Editing an antibody against a Variovorax integrase

The target was an integrase from an unclassified Variovorax, possibly a single domain of the protein. Its binding site combined helical surface with neighbouring loops, and the binder was an antibody Fv. Every structure and outcome described here was computed, and none was measured.

Target: MDTLQARGNAPQAHDSVAVWFEPLLSERLSQAGFGTLKQLVRRINDAGMTWWYPVRGIGVRRAERVVQWLHEQQESTGMEVNLQSPRAQGRRHAP

Starting design: VH: EVQLVESGGGLVQPGGSLRLSCAASEFTFSRYGMSWVRQAPGKGLEWVSVIFNRGTIKYADSVKGRFTISRDNSKNTLYLQMNSLRAEDTGVYYCARNRDNTFDYWGQGTLVTVSS VL: DIQMTQSPSSLSASVGDRVTITCQASQDLGNFLNWYQQKPGKAPKLLIFDDNKLQTGVPSRFSASGSGTDFTFTISSLQPEDIATYYCHQQLGALSTFGQGTRLEIK

Computed backbone of the complex, before any changes:
């Protein structure tokens, strides 16, 4: 079984948020109904700047880092975050 | 309502070149990826290329090295430069807006005919 | 690449009939499969996204279901304006793939 190589692969739209985000954040995203990367991006695109309000225990700074990380994964996920990000930084792993 | 209008199609000989344009309006163009999708006469849809809102570009294998997708966000325009054209490139070329891994709006298409 | 196979390639049905089209993917898509309608001489139109969600303005006689690799598209009561070619489509990553299409005609 090769679960460590799955973490070394590029993100995919259908991946669970638990694969890419820290455990507490991924649990809170899932509890808010955003359990996959695609579900998360759809929420962001539908709700705009207030997308994170139902996510318990995160604030605007963590929400901005989530948006920025998703922008940086566009090549592998094929997903576009339509909410603009104030910063552009290249990262492989989520905040 | 989102509007997409393709232009630049025409008759060209094998080995020739064409440049297609897609003029976009009624949405914030720079926030969305754009794709080209083509359809040979009497055949199905074939995705050709995408350029995403942050600049990621991908091509179908059948066009790599011959086609170049680009965009000018200041002019709300998507482009497809087609070089080394072949008979099998004949078809209607649609531009489409990417949203949430769908093509939610399409232009009317422009016909490209590659024939001797 | 993910391959998409539609069945049948064409069919004829009468007004009021229930019509079923299938799409099979070479890889597990989860729920991330879309359906398009293309009427003769027109551009394609998105009907259904993420397996079973109807795009705004699409009549309720259109539905779809499935998950994984096997997906079904249904018109519950065929209408004359439903003459079209129907395509399934996936985009799990940056690359898109369409099924080869199903041409639907009215008897």
């Amino acid at each position: 079984m090769d679960t460590l190589q799955a973490r070394g692969n590029a993100p995919q739209a259908h991946d669970s948020v638990a694969v890419w985000f820290e455990p507490l954040l991924s649990e809170r995203l899932s509890q808010a109904g955003f359990g996959t990367l695609k579900q998360l991006v759809r929420r962001i695109n539908d709700a705009g700047m207030t997308w994170w309000y139902p996510v318990r225990g995160i604030g605007v700074r963590r929400a901005e880092r989530v948006v920025q990380w998703l922008h940086e994964q566009q090549e592998s996920t094929g997903m576009e975050v339509n909410l603009q990000s104030p910063r552009a930084q290249g990262r492989r792993h989520a905040p | 309502e989102v509007q997409l209008v393709e232009s630049g199609g025409g008759l060209v000989q094998p080995g020739g070149s064409l440049r297609l344009s897609c003029a976009a309006s009624e949405f914030t163009f720079s926030r969305y990826g754009m794709s080209w999708v083509r359809q040979a006469p009497g055949k199905g849809l074939e995705w050709v290329s995408v350029i995403f809102n942050r600049g990621t570009i991908k091509y179908a294998d059948s066009v790599k090295g011959r086609f170049t997708i680009s965009r000018d966000n200041s002019k709300n325009t998507l482009y497809l430069q087609m070089n080394s054209l072949r008979a099998e490139d004949t078809g209607v070329y649609y531009c489409a807006r990417n949203r949430d891994n769908t093509f939610d709006y399409w232009g009317q298409g422009t016909l490209v005919t590659v024939s001797s | 690449d993910i391959q998409m196979t539609q069945s049948p390639s064409s069919l004829s049905a009468s007004v009021g009939d229930r019509v079923t089209i299938t799409c099979q993917a070479s890889q597990d898509l989860g729920n991330f499969l879309n359906w398009y309608q293309q009427k003769p001489g027109k551009a394609p139109k998105l009907l259904i996204f993420d397996d079973n969600k109807l795009q705004t303005g699409v009549p309720s006689r259109f539905s779809a279901s499935g998950s994984g690799t096997d997906f079904t598209f249904t018109i519950s009561s065929l209408q004359p304006e439903d003459i079209a070619t129907y395509y399934c489509h996936q985009q799990l990553g940056a690359l898109s793939t369409f099924g080869q299409g199903t041409r639907l005609e009215i008897k």

Numbering is sequential along each chain. H: and L: mark the antibody's heavy and light chains, and residues without a prefix belong to the target.

At the start, CDR-H1 and CDR-H2 lay along the target from H71 to N82. CDR-H3 and the light chain faced a helix bearing the basic K38 and R42, the polar N45 and the acidic D46. Each design was made from the current lead, initially the starting design, and compared with it.

1. H:N98→S + H:D100→E, both in CDR-H3, was predicted to bind more weakly and was dropped. Serine lost the asparagine's faint contact with E80. Glutamate kept the salt bridge to R42 and the hydrogen bonds to K38 and N45, and no longer sat close to the like charge of D46. However, H:R54 and H:T56 lost their hydrogen bonds to Q74. That may explain the decline, though neither edit could be blamed alone.

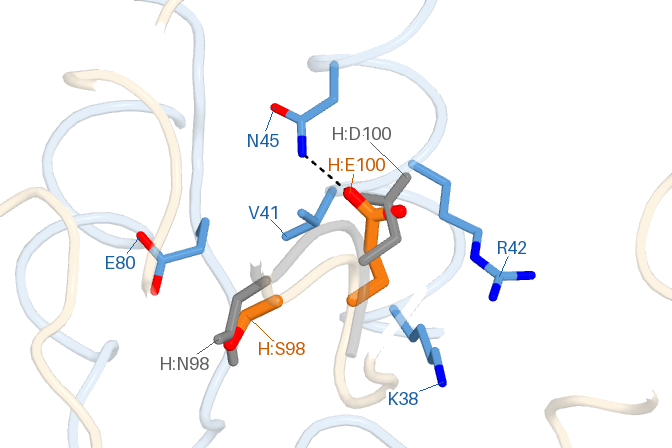
H:N98→S + H:D100→E near K38, R42, N45 and E80, with old side chains gray, new ones orange and target residues blue. Dashes in these pictures mark polar contacts in a single prediction; the description keeps to bonds found in a majority of the models.

2. With H:F52→Y in CDR-H2, predicted binding was weaker, so the lead stood. Phenylalanine had rested against Q74, G78 and E80. Tyrosine lost the G78 contact, and the backbone hydrogen bond between H:R54 and Q74 also went. The added hydroxyl may have fitted poorly where the ring approached the target's glycine.

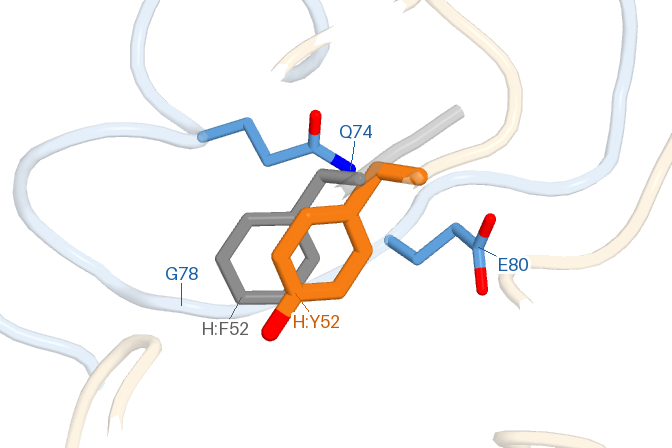
H:F52→Y beside Q74, G78 and E80.

3. H:N53→Q, also in CDR-H2, was predicted to bind far more weakly and was discarded. Asparagine had hydrogen-bonded to Q74 and the backbone of V81, while lying against E80 and making a backbone hydrogen bond with it. The variant could not be placed reliably on the target. Glutamine offers the same amide on a longer stalk, so reach probably mattered here.

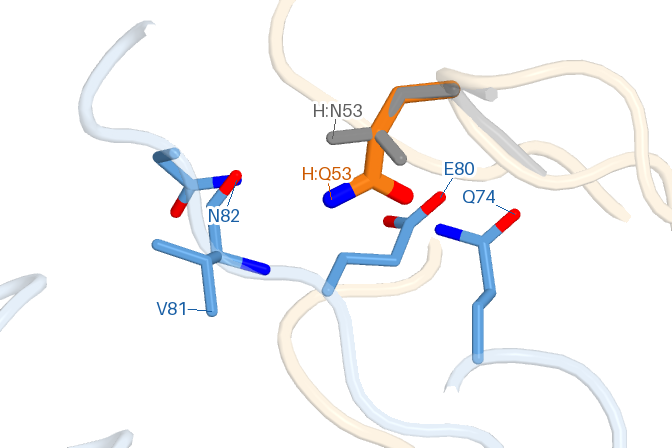
H:N53→Q laid onto the lead's pose, near Q74, E80, V81 and N82.

4. The CDR-H3 pair H:R99→K + H:D100→N was predicted to bind more tightly and became the current lead. Lysine gave up arginine's salt bridge to D46 and only grazed N45, D46 and N82. Aspartate had bridged to R42 but sat near the negative D46; neutral asparagine stayed against R42 and hydrogen-bonded to both N45 and D46. New hydrogen bonds also joined H:T56 to E75 and L:N31 to K38. Turning a repulsion into a hydrogen bond plausibly outweighed the lost salt bridges, although the edits were not tested separately.

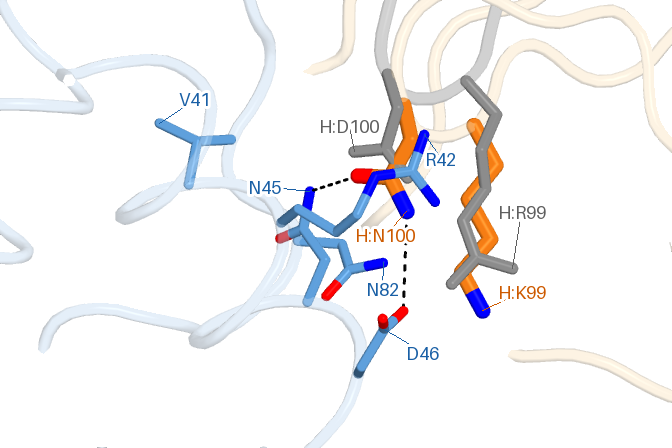
H:R99→K + H:D100→N near R42, N45, D46 and N82.

5. For H:R54→N + H:N100→W, the prediction was far weaker binding, and the lead was kept. Arginine in CDR-H2 had leaned on H71, while H:N100 had tied CDR-H3 to R42, N45 and D46. No dependable pose emerged. A bulky indole seems a poor replacement for a small amide in that polar spot, but the other edit may have contributed.

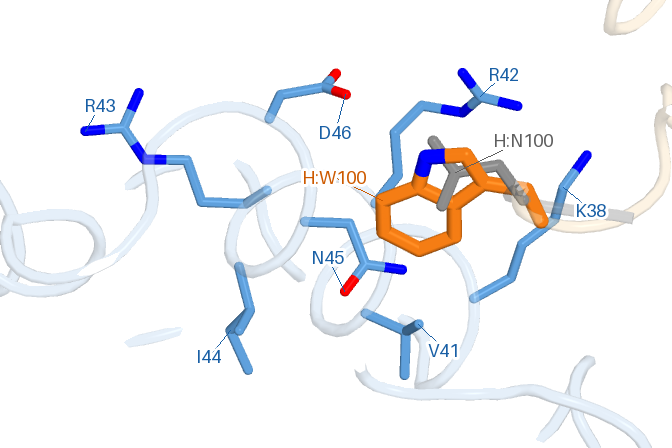
H:N100→W laid onto the lead's pose, among K38, R42, N45 and D46.

6. L:F32→W in CDR-L1 was predicted to bind more tightly and was carried forward as the current lead. In the previous lead, phenylalanine had touched A13 and K38. The larger ring kept both and also reached M79, whose flexible, nonpolar side chain suits an aromatic partner. Elsewhere, H:R31 gained a hydrogen bond to Q84 and L:N31 lost its backbone hydrogen bond with K38. The extra packing may have helped, though it was not the only change.

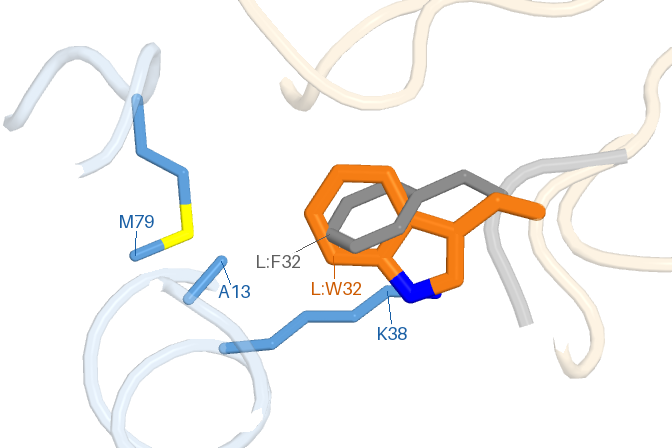
L:F32→W beside A13, K38 and M79.

7. H:R54→K + H:K99→D was predicted to bind about as tightly as the lead and was not adopted. H:K54 preserved the packing on H71 and Q74 and the backbone hydrogen bond to Q74. H:D99 replaced lysine's marginal contacts with a salt bridge to R87. The pose shifted, however, breaking the hydrogen bonds from H:T56 to E75 and H:N100 to D46 and pulling L:F49 off R42. Gains and losses appeared to cancel.

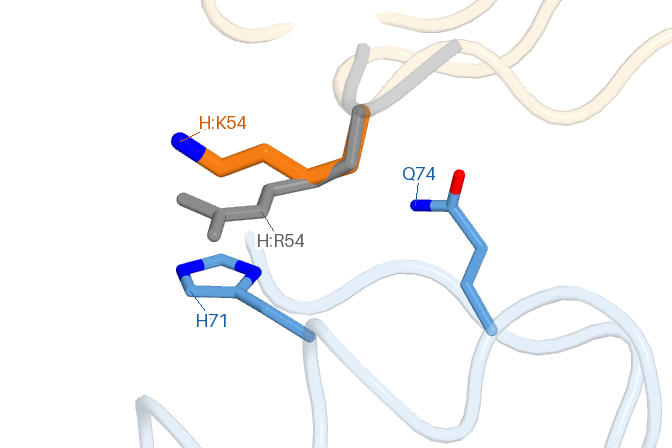
H:R54→K near H71 and Q74, with the old binder laid onto the new pose.

8. Combining H:F52→Y + H:R54→H gave a design predicted to bind far more weakly, and it was set aside. The antibody shifted on the target. Tyrosine left Q74, G78 and E80 to hydrogen-bond with N82, while histidine abandoned H71 and Q74 and merely brushed N45 and E80. H:N53 and H:T56 lost their hydrogen bonds to Q74 as well. Tyrosine alone had been unfavorable in design 2, and the larger drop here probably reflected CDR-H2 losing its hold on Q74.

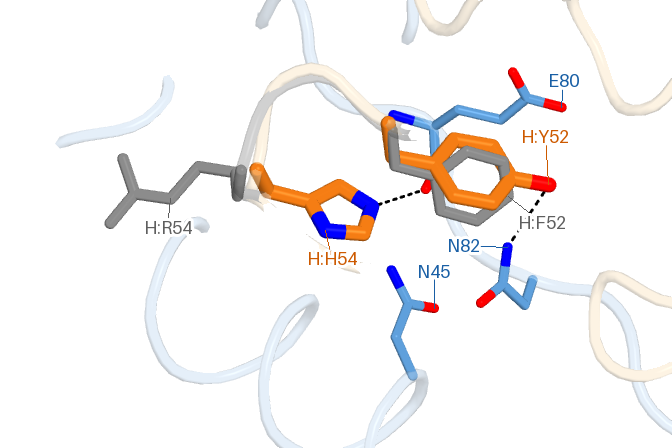
H:F52→Y + H:R54→H near N45, E80 and N82, with the old binder laid onto the new pose.

9. H:R54→L + L:W32→F left predicted binding essentially unchanged, and the lead remained. Leucine reproduced arginine's contacts with H71 and Q74, including the backbone hydrogen bond. Restoring phenylalanine kept A13 and K38 but lost M79. Given design 6, a decline might have been expected: either leucine compensated, or tryptophan's advantage depended on its context.

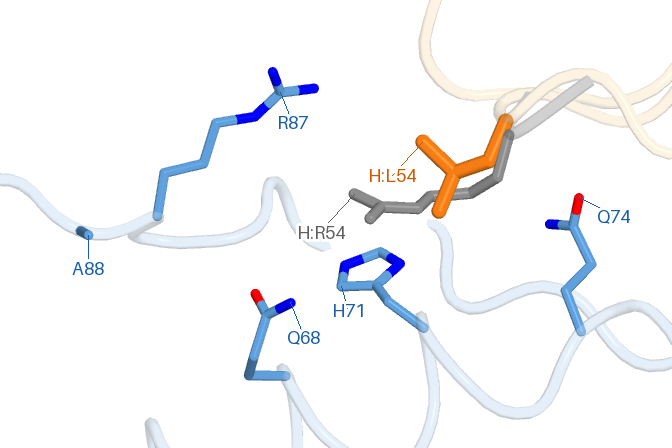
H:R54→L near H71 and Q74.

10. Predicted binding was far weaker with H:N53→K, which was rejected. Asparagine's links to Q74, E80 and V81 gave way to a complex with no trustworthy pose. Lysine might seem a natural partner for the acidic E80, but it is long and its side chain cannot accept a hydrogen bond. Together with design 3, this suggested that the position needed asparagine's compact geometry.

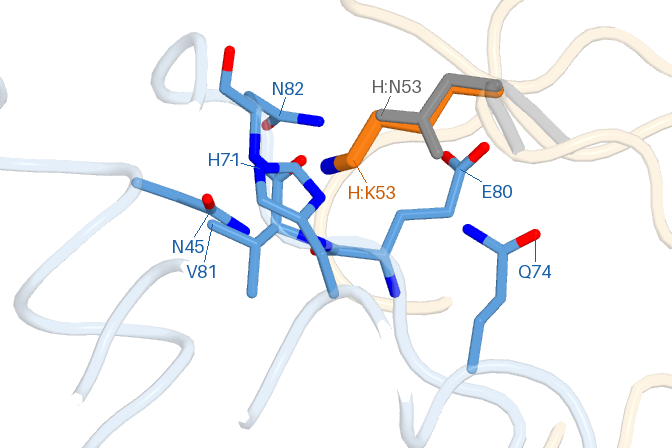
H:N53→K laid onto the lead's pose, near Q74, E80, V81 and N82.

11. H:R31→I in CDR-H1 was predicted to bind about as well as the lead, which stayed in place. The backbone hydrogen bond to N82 survived. Isoleucine exchanged arginine's hydrogen bond to Q84 for packing against N82, L83 and Q84, and H:T56 lost its backbone hydrogen bond with Q74. This stretch of target loop apparently accepted polar or nonpolar contact.

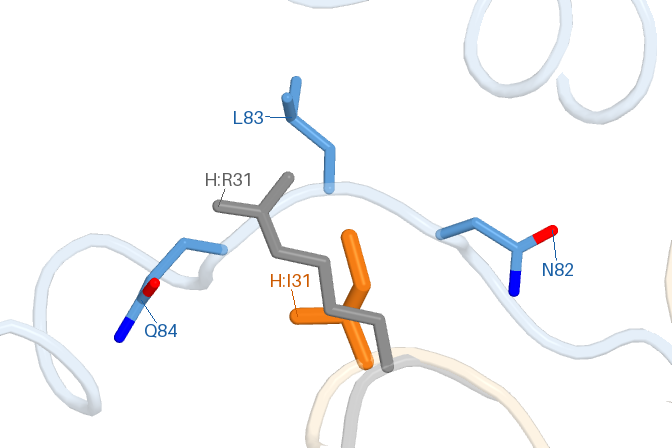
H:R31→I beside N82, L83 and Q84.

12. L:N31→Q in CDR-L1 made no clear difference to predicted binding and was not kept. Asparagine had hydrogen-bonded to K38, whereas glutamine found no lasting contact. The bond was probably worth little, as is common when water can take over at an exposed lysine.

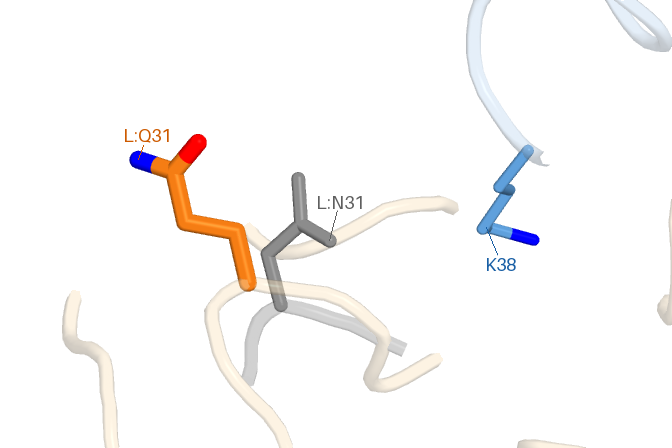
L:N31→Q near K38.

13. The framework edit L:F49→Q was predicted to bind much like the lead and went no further. Phenylalanine had lain against R42, which glutamine scarcely reached. Aromatic rings often pair well with arginine, but this contact seemed dispensable.

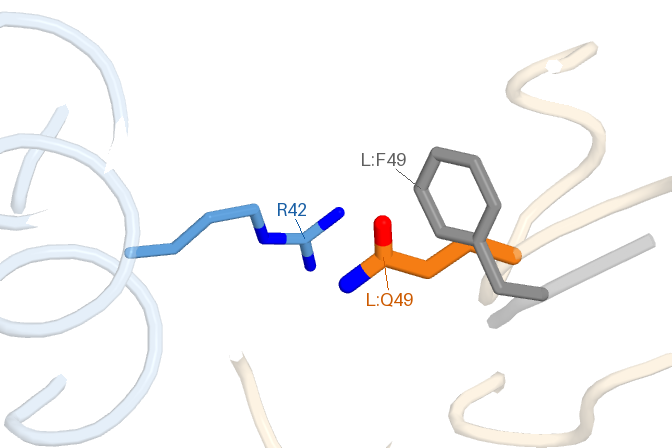
L:F49→Q near R42.

14. With L:F49→E, predicted binding stayed level, and so the lead was retained. Glutamate replaced the ring's packing with a salt bridge to R42. In addition, L:K53 formed a salt bridge to D46 and H:K99 settled against N45. These new contacts brought no evident gain, perhaps because charged groups must shed water to pair and L:D50 already engaged R42.

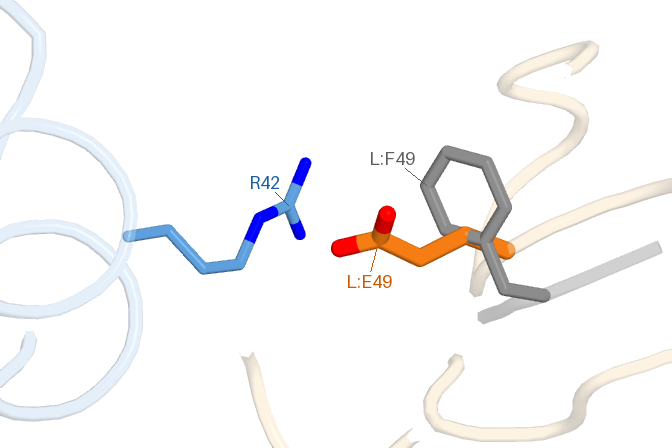
L:F49→E near R42.

15. H:R54→L alone was predicted to bind neither more tightly nor more weakly, and it was not taken forward. Leucine again matched arginine's packing on H71 and Q74 and its backbone hydrogen bond to Q74, suggesting that the positive charge was unnecessary. It also gave no sign of having compensated in design 9, which made the benefit of L:W32 look less general.

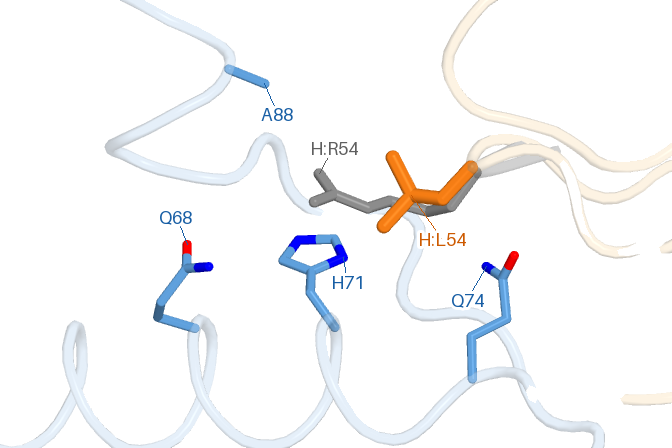
H:R54→L beside H71 and Q74.

16. L:D50→Y in CDR-L2 was predicted to bind far more weakly, leaving the lead unchanged. Aspartate had formed salt bridges with both K38 and R42, and with tyrosine the antibody had no convincing placement. The edit removed the charge complementing that basic patch and added bulk, either of which could have been responsible.

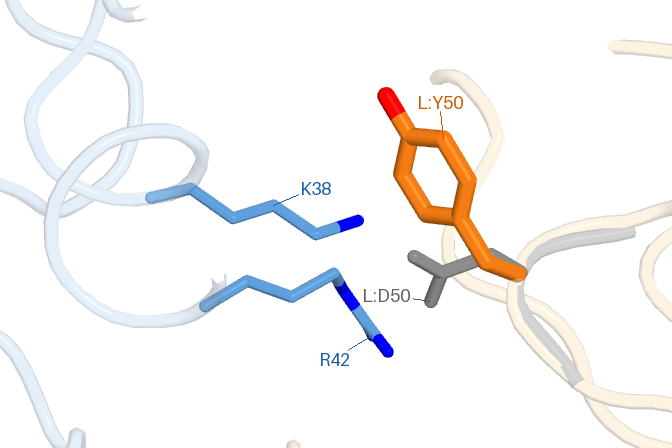
L:D50→Y laid onto the lead's pose, near K38 and R42.

The best design overall was design 6, carrying H:R99→K + H:D100→N + L:F32→W. It was predicted to bind far more tightly than the starting design, with a confidently modelled interface.

Final design: VH: EVQLVESGGGLVQPGGSLRLSCAASEFTFSRYGMSWVRQAPGKGLEWVSVIFNRGTIKYADSVKGRFTISRDNSKNTLYLQMNSLRAEDTGVYYCARNKNNTFDYWGQGTLVTVSS VL: DIQMTQSPSSLSASVGDRVTITCQASQDLGNWLNWYQQKPGKAPKLLIFDDNKLQTGVPSRFSASGSGTDFTFTISSLQPEDIATYYCHQQLGALSTFGQGTRLEIK

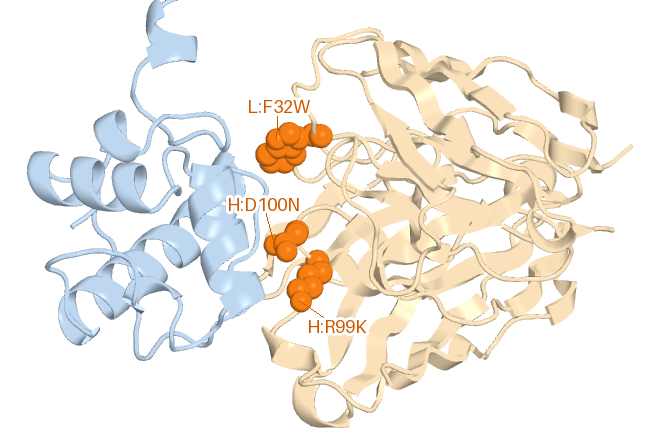
The whole final complex, with the target pale blue, the binder pale orange and side chains that differ from the start as orange spheres.

The predictions favored a binder that held two patches of this target. At the patch around Q74, G78, E80 and V81, they favored a plain phenyl ring at H:F52 and a short amide at H:N53, with H:T56 hydrogen-bonding to Q74 alongside. Arginine, lysine and leucine all supplied suitable packing at H:54. At the helix from K38 to D46, they favored the small acid L:D50 facing K38 and R42, and the neutral amide H:N100, introduced with H:K99, facing N45 and D46. Tryptophan at L:32 reached M79 and was preferred, though phenylalanine matched it in one background.

Positions H:31, L:31 and L:49 tolerated the edits tried, and extra salt bridges did not by themselves tighten predicted binding. The predictions argued against a hydroxyl on the H:52 ring, longer side chains at H:53 and a neutral aromatic at L:50. Less certainly, because the evidence came from paired edits, they also disfavored an acid or a bulky ring at H:100.